The target is nuclear transport factor 2 from Planktothrix.

Target sequence: MTTTPLECQFKLSIDNVNAIAVYRYFESFNDEDFATTASLFIPNGKLYAPFTELITGQEAIQNYLETEAKGMKLRPQSGNSQFLENGQQVVQVFGIVKTSLFSINVGWQFLLTEQEEIEEVIVKLLASALELLKISNH

Starting binder sequence: QSEEEREELRAYMLAYASYLEEVQGDEEAARRLREAVAEHGGSEEGVEAMREILKESREERRRRAARQ

Co-folded model of the target and the binder:
């Protein structure tokens, strides 16, 4: 098993994902430090979550997470990343969201600026919510 | 939407209703979601009902937080 510096800095290990902002997103979320989670987005950053309208802006994102993400633990497992022509990075992550009452397969798609700030996160339910993913994709 | 996808979504919606009640303390949203699932299951109508229920729940919580 090859260990990266990111694995030494974070409790999580996500196969094929090296972007620090992505690791900080999951770690701060799982610590329920939603102020930090929201601060990782650009000022007009976007969050697309299942069963909800688009959430725009750091304050709105923090408020949403503080009220809607209580008791959720994110278990990212693997992913991939690619760079766009304009230097932005798209990182896809696959894993599980767990609560005391359910566990569901989820995909996250991060769009990162050249400075590794989060421009948007799209959260999709996998397999069992395929229709929702098709309708709300991007 | 396959029958398997519908059934999985139905199970998820019921689990989410329990999460709303037990973790978020939102008994009204949980009740409404269970009723929507009983009526529509994991169909498109059920999904739409869930979106509306959760939207109204978030708006109510936002209004309460704004008064503090």
């Amino acid at each position: 098993m090859t260990t990266t510096p990111l694995e030494c800095q974070f409790k999580l290990s996500i196969d094929n994902v090296n972007a620090i902002a992505v690791y900080r997103y999951f770690e701060s979320f799982n610590d329920e430090d939603f102020a930090t989670t929201a601060s990782l987005f650009i000022p007009n950053g976007k969050l697309y979550a299942p069963f909800t309208e688009l959430i725009t802006g750091q304050e709105a994102i923090q408020n949403y997470l503080e009220t809607e993400a209580k008791g959720m633990k994110l278990r990212p497992q693997s992913g991939n990343s690619q760079f766009l022509e304009n230097g932005q990075q798209v990182v896809q992550v696959f894993g599980i969201v767990k609560t005391s009452l359910f566990s569901i397969n989820v995909g996250w798609q991060f769009l990162l600026t050249e400075q590794e700030e989060i421009e948007e996160v799209i959260v999709k339910l996998l397999a069992s919510a395929l229709e929702l993913l098709k309708i709300s994709n991007h | 939407q396959s029958e398997e996808e519908r059934e999985e979504l139905r199970a998820y919606m019921l689990a989410y209703a329990s999460y709303l009640e037990e973790v978020q303390g939102d008994e009204e949203a949980a009740r409404r979601l269970r009723e929507a699932v009983a009526e529509h299951g994991g169909s498109e109508e059920g999904v739409e009902a869930m979106r509306e229920i959760l939207k109204e729940s978030r708006e109510e919580r936002r209004r309460r937080a704004a008064r503090q």

Nothing here was measured: every structure and every effect on binding is a prediction.

## Mutant 1

The starting binder is the template, and the edit is Y to W at position 19, in helix 1. Y19 hydrogen-bonds to the backbone of target E68 and K70 and packs against M72, T99 and F102. Predicted affinity falls. The mutant has no reliable pose, but the larger indole may fit poorly in the space that tyrosine occupies.

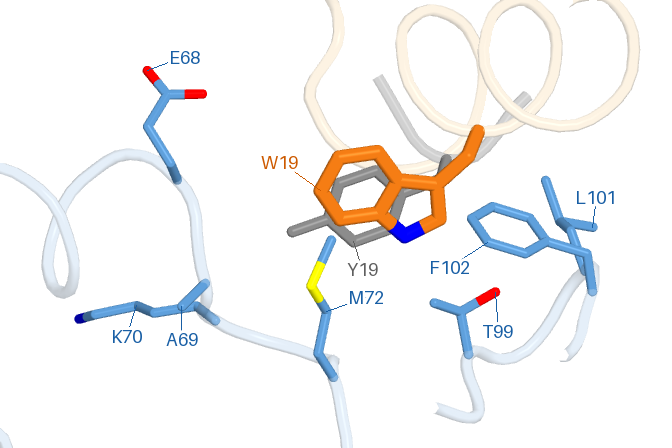
Y to W at position 19, with the old side chain gray, the new one orange, and target residues including E68, K70, M72 and F102 blue. Dashes in these pictures mark polar contacts in a single prediction; some don't hold up in repeat predictions, and the text doesn't count them.

## Mutant 2

Binder Y16, in helix 1, rests against target F102. Changing Y to A at position 16 is predicted to diminish binding sharply. The resulting complex is too uncertain to read contacts from, though a methyl group probably cannot replace the ring's packing against F102.

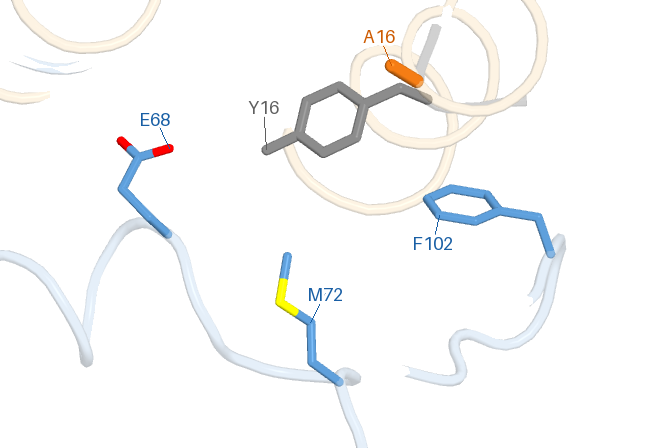
Y to A at position 16, beside target E68, M72 and F102.

## Mutant 3

The edit is L to F at position 54, in helix 3, where the leucine only grazes target F51. This mutant is predicted to bind far more weakly, and it cannot be placed on the target with confidence. A rigid ring may crowd either F51 or the binder's own helices.

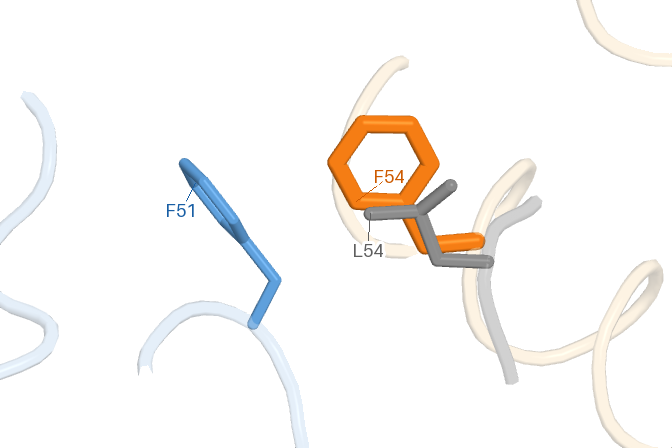
L to F at position 54, next to target F51.

## Mutant 4

S to M at position 18 replaces a small helix 1 residue that touches target L101. Predicted affinity drops steeply, and no dependable pose emerges. Although methionine is chemically a good partner for leucine, there may be too little room here for its length.

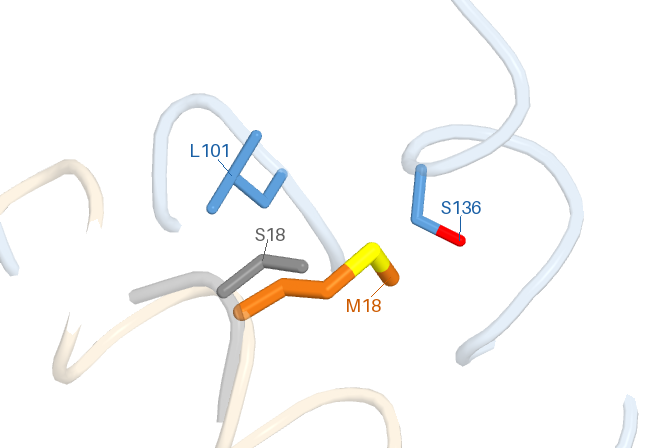
S to M at position 18, with target L101 and S136.

## Mutant 5

Binder L54, at the edge of target F51, takes a charge with L to D at position 54. The mutant badly underperforms in silico. Its placement is uncertain, but burying a carboxylate in nonpolar surroundings is likely costly, and aspartate also suits helices poorly. Together with the phenylalanine result, this suggests that both shape and hydrophobicity matter here.

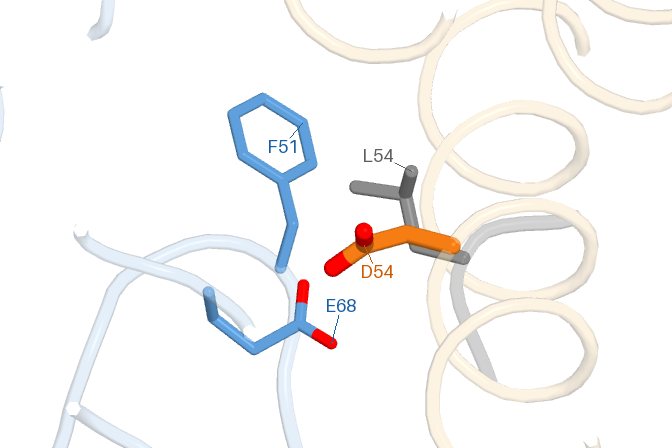
L to D at position 54, with the mutant laid onto the template's pose near target F51 and E68.

## Mutant 6

The edit E to T at position 8 alters a helix 1 residue lying against target S128. It is predicted to diminish binding. No trustworthy structure shows why; the shorter, branched threonine may fail to reach the target or may loosen the helix.

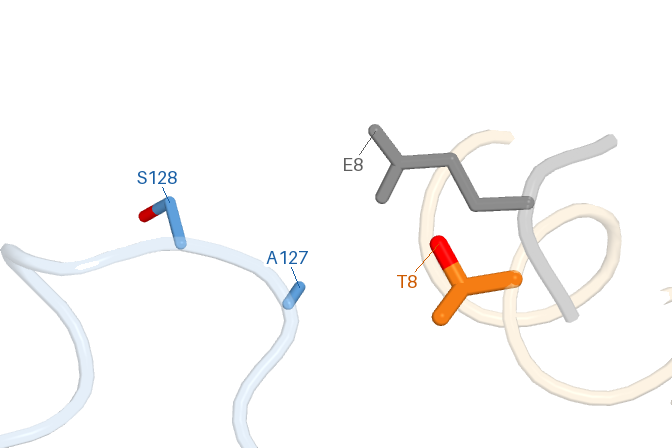
E to T at position 8, near target A127 and S128.

## Mutant 7

Y to N at position 19 puts a small amide in place of the ring that sits against target M72, T99 and F102 and bonds to the E68 and K70 backbone. The mutant is predicted to bind much more weakly, with no convincing pose. Asparagine can form hydrogen bonds, but it is probably too short and polar to fill this site.

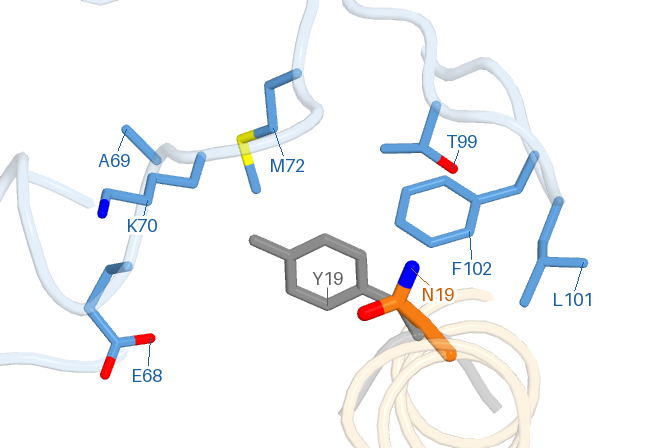
Y to N at position 19, among target E68, K70, M72, T99 and F102.

## Mutant 8

Y to F at position 19 removes only the hydroxyl, the group that bonds to the backbone of target E68 and K70. Predicted affinity is about the same, and the template keeps tyrosine.

F19 lacks those bonds but still packs against target M72, T99 and F102, and adds G71. Binder Y16 gains a hydrogen bond to target E68, binder R61 touches target T67 and bonds to its backbone, and binder V23 leaves target K70. The six-membered ring seems to matter more than the hydroxyl, although the new bonds may offset its loss.

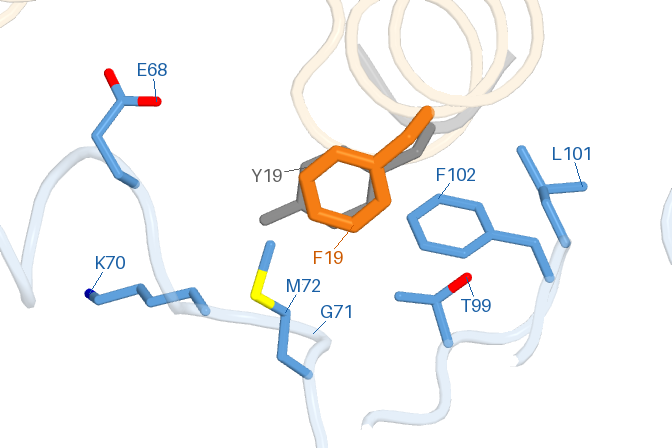
Y to F at position 19, among target E68, K70, G71, M72, T99 and F102.

## Mutant 9

Binder Y12, in helix 1, lies against target F51, F102, I104 and L125. The edit Y to F at position 12 is predicted to boost binding, and this mutant becomes the template.

F12 keeps the same partners. All are hydrophobic, so the likely benefit is that a polar hydroxyl no longer has to sit among them. The gain comes even though binder A15 eases away from target F102 and binder K55 loses its salt bridge to target E53.

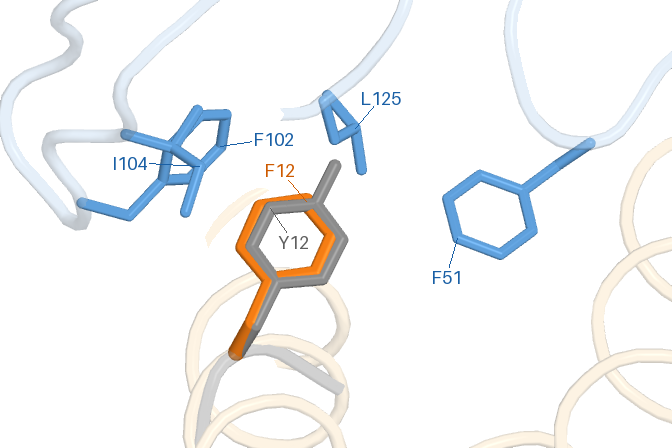
Y to F at position 12, surrounded by target F51, F102, I104 and L125.

## Mutant 10

In the new template, binder R51 in helix 3 leans on target F51 and hydrogen-bonds to the backbone of target T52. R to K at position 51 leaves predicted affinity essentially unchanged and is not kept. Lysine retains the packing without the hydrogen bond, which suggests that the bond contributes little.

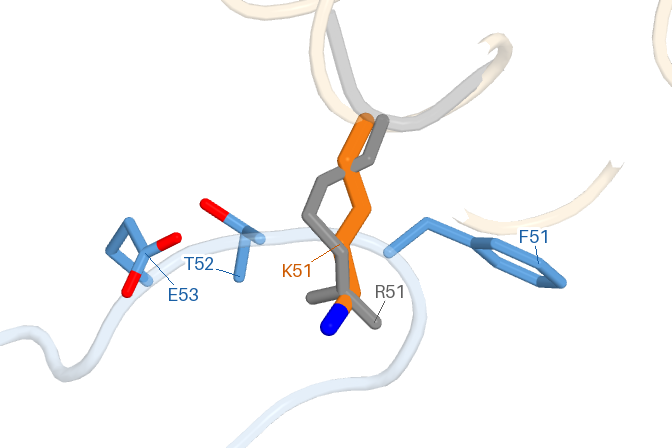
R to K at binder position 51, beside target F51, T52 and E53.

## Mutant 11

R to F at position 51 swaps the same arginine, with its contacts to target F51 and T52, for an aromatic residue. The mutant performs on a par with the template in silico, so arginine stays. The new ring lies along target F51, T52 and E53, and binder K55 regains its salt bridge to E53. This position appears to accept quite different side chains that can cover target F51.

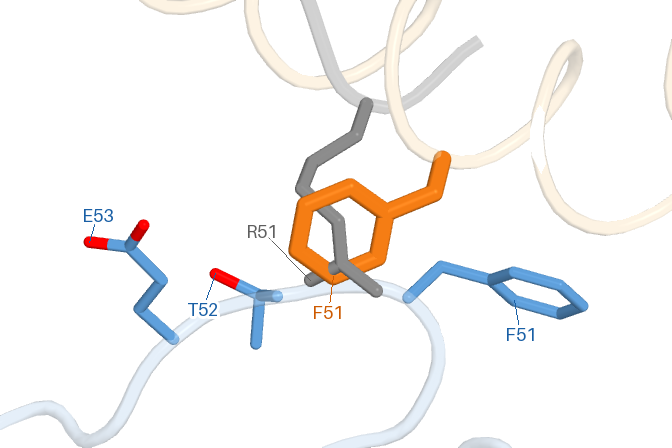
R to F at binder position 51, beside target F51, T52 and E53.

## Mutant 12

The edit is F to M at position 12, where the ring meets target F51, F102, I104 and L125. Predicted affinity falls a long way, and the binding geometry is unresolved. Hydrophobicity alone seems insufficient: a flexible methionine probably cannot match the broad, flat surface of phenylalanine or tyrosine.

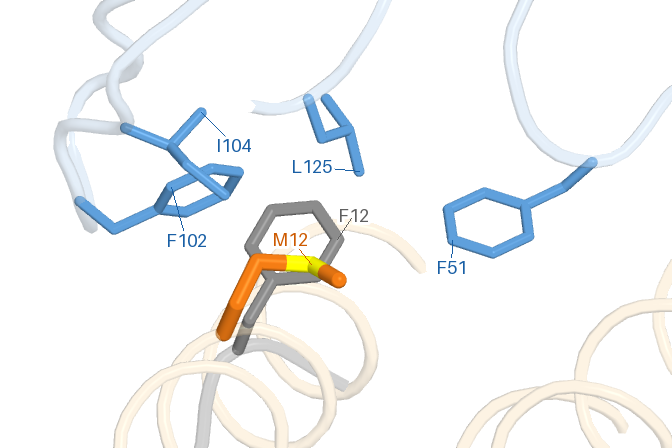
F to M at position 12, surrounded by target F51, F102, I104 and L125.

## Mutant 13

Binder A15, in helix 1, makes only glancing contact with target L101 and F102. With A to L at position 15, the mutant is predicted to bind about as tightly as the template, which stays as it is. L15 packs against F102, but binder S18 and Y19 lose contact with target L101, so the gain and losses may cancel.

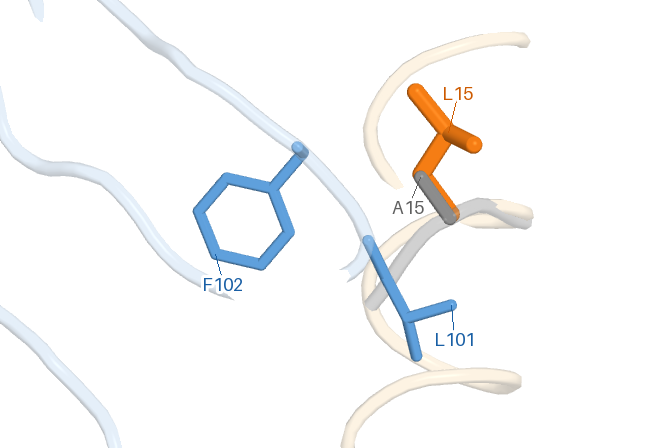
A to L at position 15, facing target L101 and F102.

## Mutant 14

M to F at position 50 changes a helix 3 residue that presses on target F51. Predicted affinity holds steady, and the edit is not carried forward. F50 touches the same target ring, so either hydrophobic side chain appears to serve.

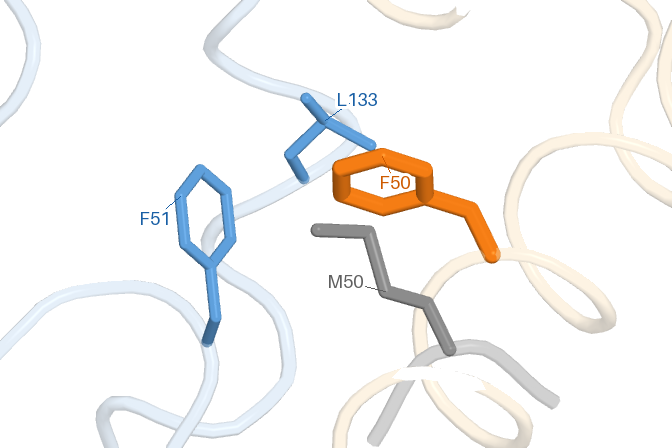
M to F at position 50, with target F51 and L133.

## Mutant 15

A to G at position 15 removes the methyl group that brushes target L101 and F102. Predicted affinity rises, and the edit joins F12 in the template. Glycine touches those residues just as lightly, so the contacts do not explain the gain. It may let the helix settle more comfortably against the target, despite glycine's usual cost to helix stability.

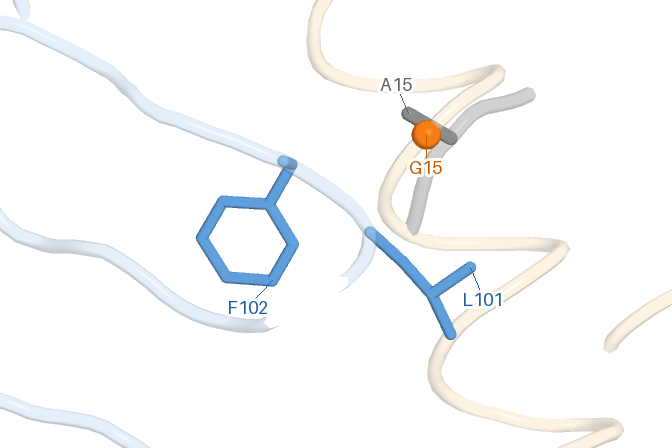
A to G at position 15, facing target L101 and F102.

## Mutant 16

Y to N at position 19 is now made on the template carrying F12 and G15. Here Y19 bonds to the backbone of target E68 and K70 and packs against K70, M72, T99, L101 and F102. The edit is again predicted to diminish binding greatly, leaving no credible pose. The edits at positions 12 and 15 apparently do not make this ring dispensable.

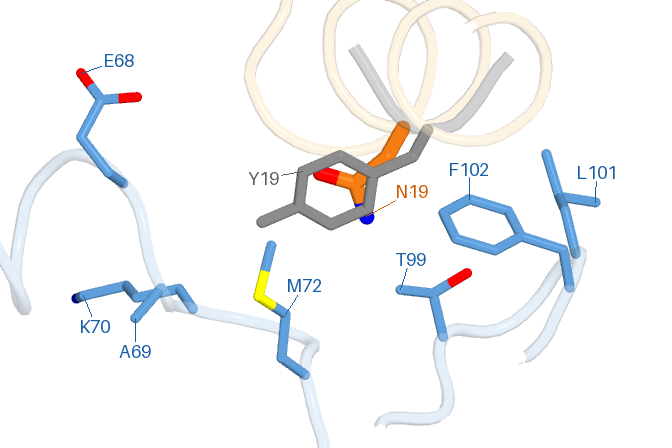
Y to N at position 19, among target E68, K70, M72, T99, L101 and F102.

## Mutant 17

Binder Q24, in helix 1, hydrogen-bonds to the backbone of target T67. With Q to L at position 24, the mutant outperforms the template in silico and replaces it. Leucine gives up that bond and only skims target T67, E68 and K70, so the contacts offer no clear explanation. Its preference for helices, or a lower cost of shedding water, could contribute.

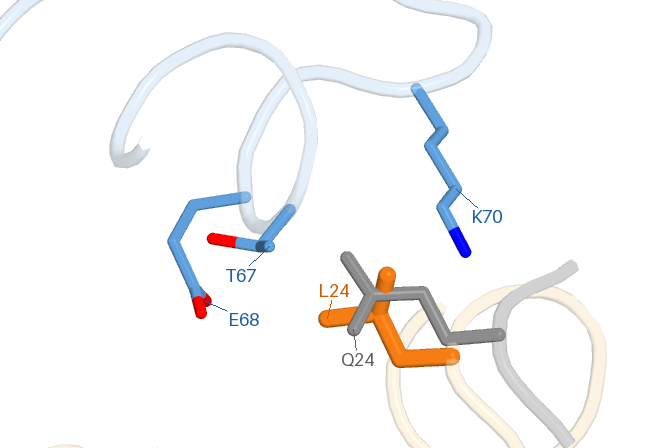
Q to L at position 24, near target T67, E68 and K70.

## Mutant 18

The edit is R to Q at position 58, in helix 3, where arginine lies against target T52 and E68. The mutant is predicted to bind more weakly and is set aside. Q58 hydrogen-bonds to T52 and still touches E68, while binder E8 and L9 lose contact with target L126. Those losses, or the missing positive charge near E68, may outweigh the new bond.

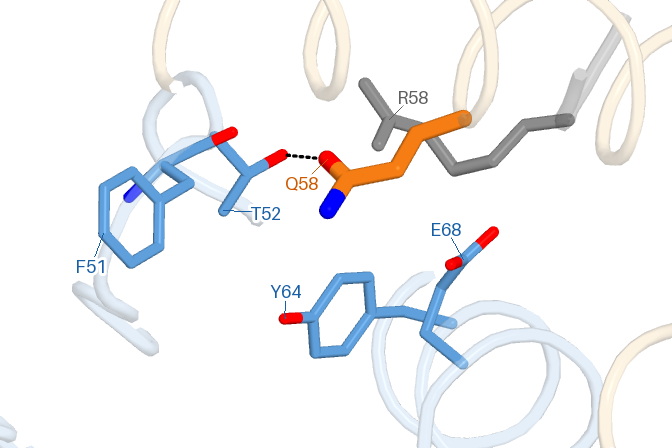
R to Q at position 58, with target F51, T52, Y64 and E68.

## Mutant 19

R to I at position 58 puts a branched hydrophobic residue where arginine meets target T52 and E68. The mutant underperforms in silico, and the template is unchanged. I58 packs against target F51, Y64 and E68, and binder K55 gains packing with target E53, but binder E8 and L9 again part from target L126. Both replacements remove the charge and disturb the same distant contacts, so arginine may help set the binder's orientation.

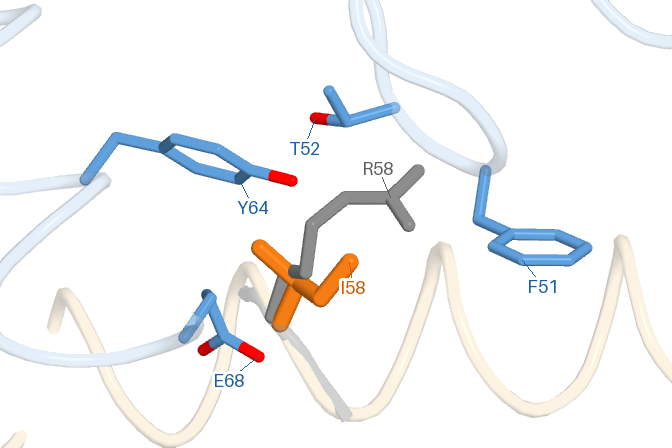
R to I at position 58, with the template laid onto the mutant's pose near target F51, T52, Y64 and E68.

## The best design

Mutant 17 is the best of the series. It carries Y to F at position 12, A to G at position 15 and Q to L at position 24. It is predicted to bind far more tightly than the starting binder, and its interface is modelled with confidence.

Final sequence: QSEEEREELRAFMLGYASYLEEVLGDEEAARRLREAVAEHGGSEEGVEAMREILKESREERRRRAARQ

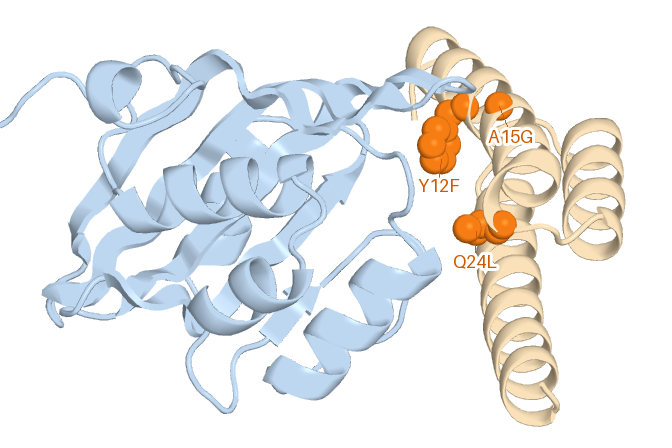
The whole final complex, with the target pale blue, the binder pale orange and the side chains that differ from the start as orange spheres.

## What this target wants from a binder

The predictions favor an aromatic face on helix 1. Position 12 does best with phenylalanine, set against target F51, F102, I104 and L125. Position 19 takes tyrosine or phenylalanine against target M72, T99 and F102, and binder Y16 adds further packing on F102. Around these rings, the favored residues are glycine at position 15, serine at 18, glutamate at 8 and leucine at 24.

On helix 3, the predictions favor covering target F51 with binder V47, M50, R51 and L54. Position 50 also accepts phenylalanine, and position 51 lysine or phenylalanine, whereas position 54 strongly prefers leucine to either alternative tried. Positive side chains face the target's acidic residues: binder K55 and R61 form salt bridges with target E53 and E68 respectively, and binder R58 lies against E68.

The edits predicted to diminish binding, and so best avoided, are removing the ring at position 12, 16 or 19, adding bulk at 18, 19 or 54, placing an acid at 54 or threonine at 8, and exchanging R58 for neutral glutamine or isoleucine.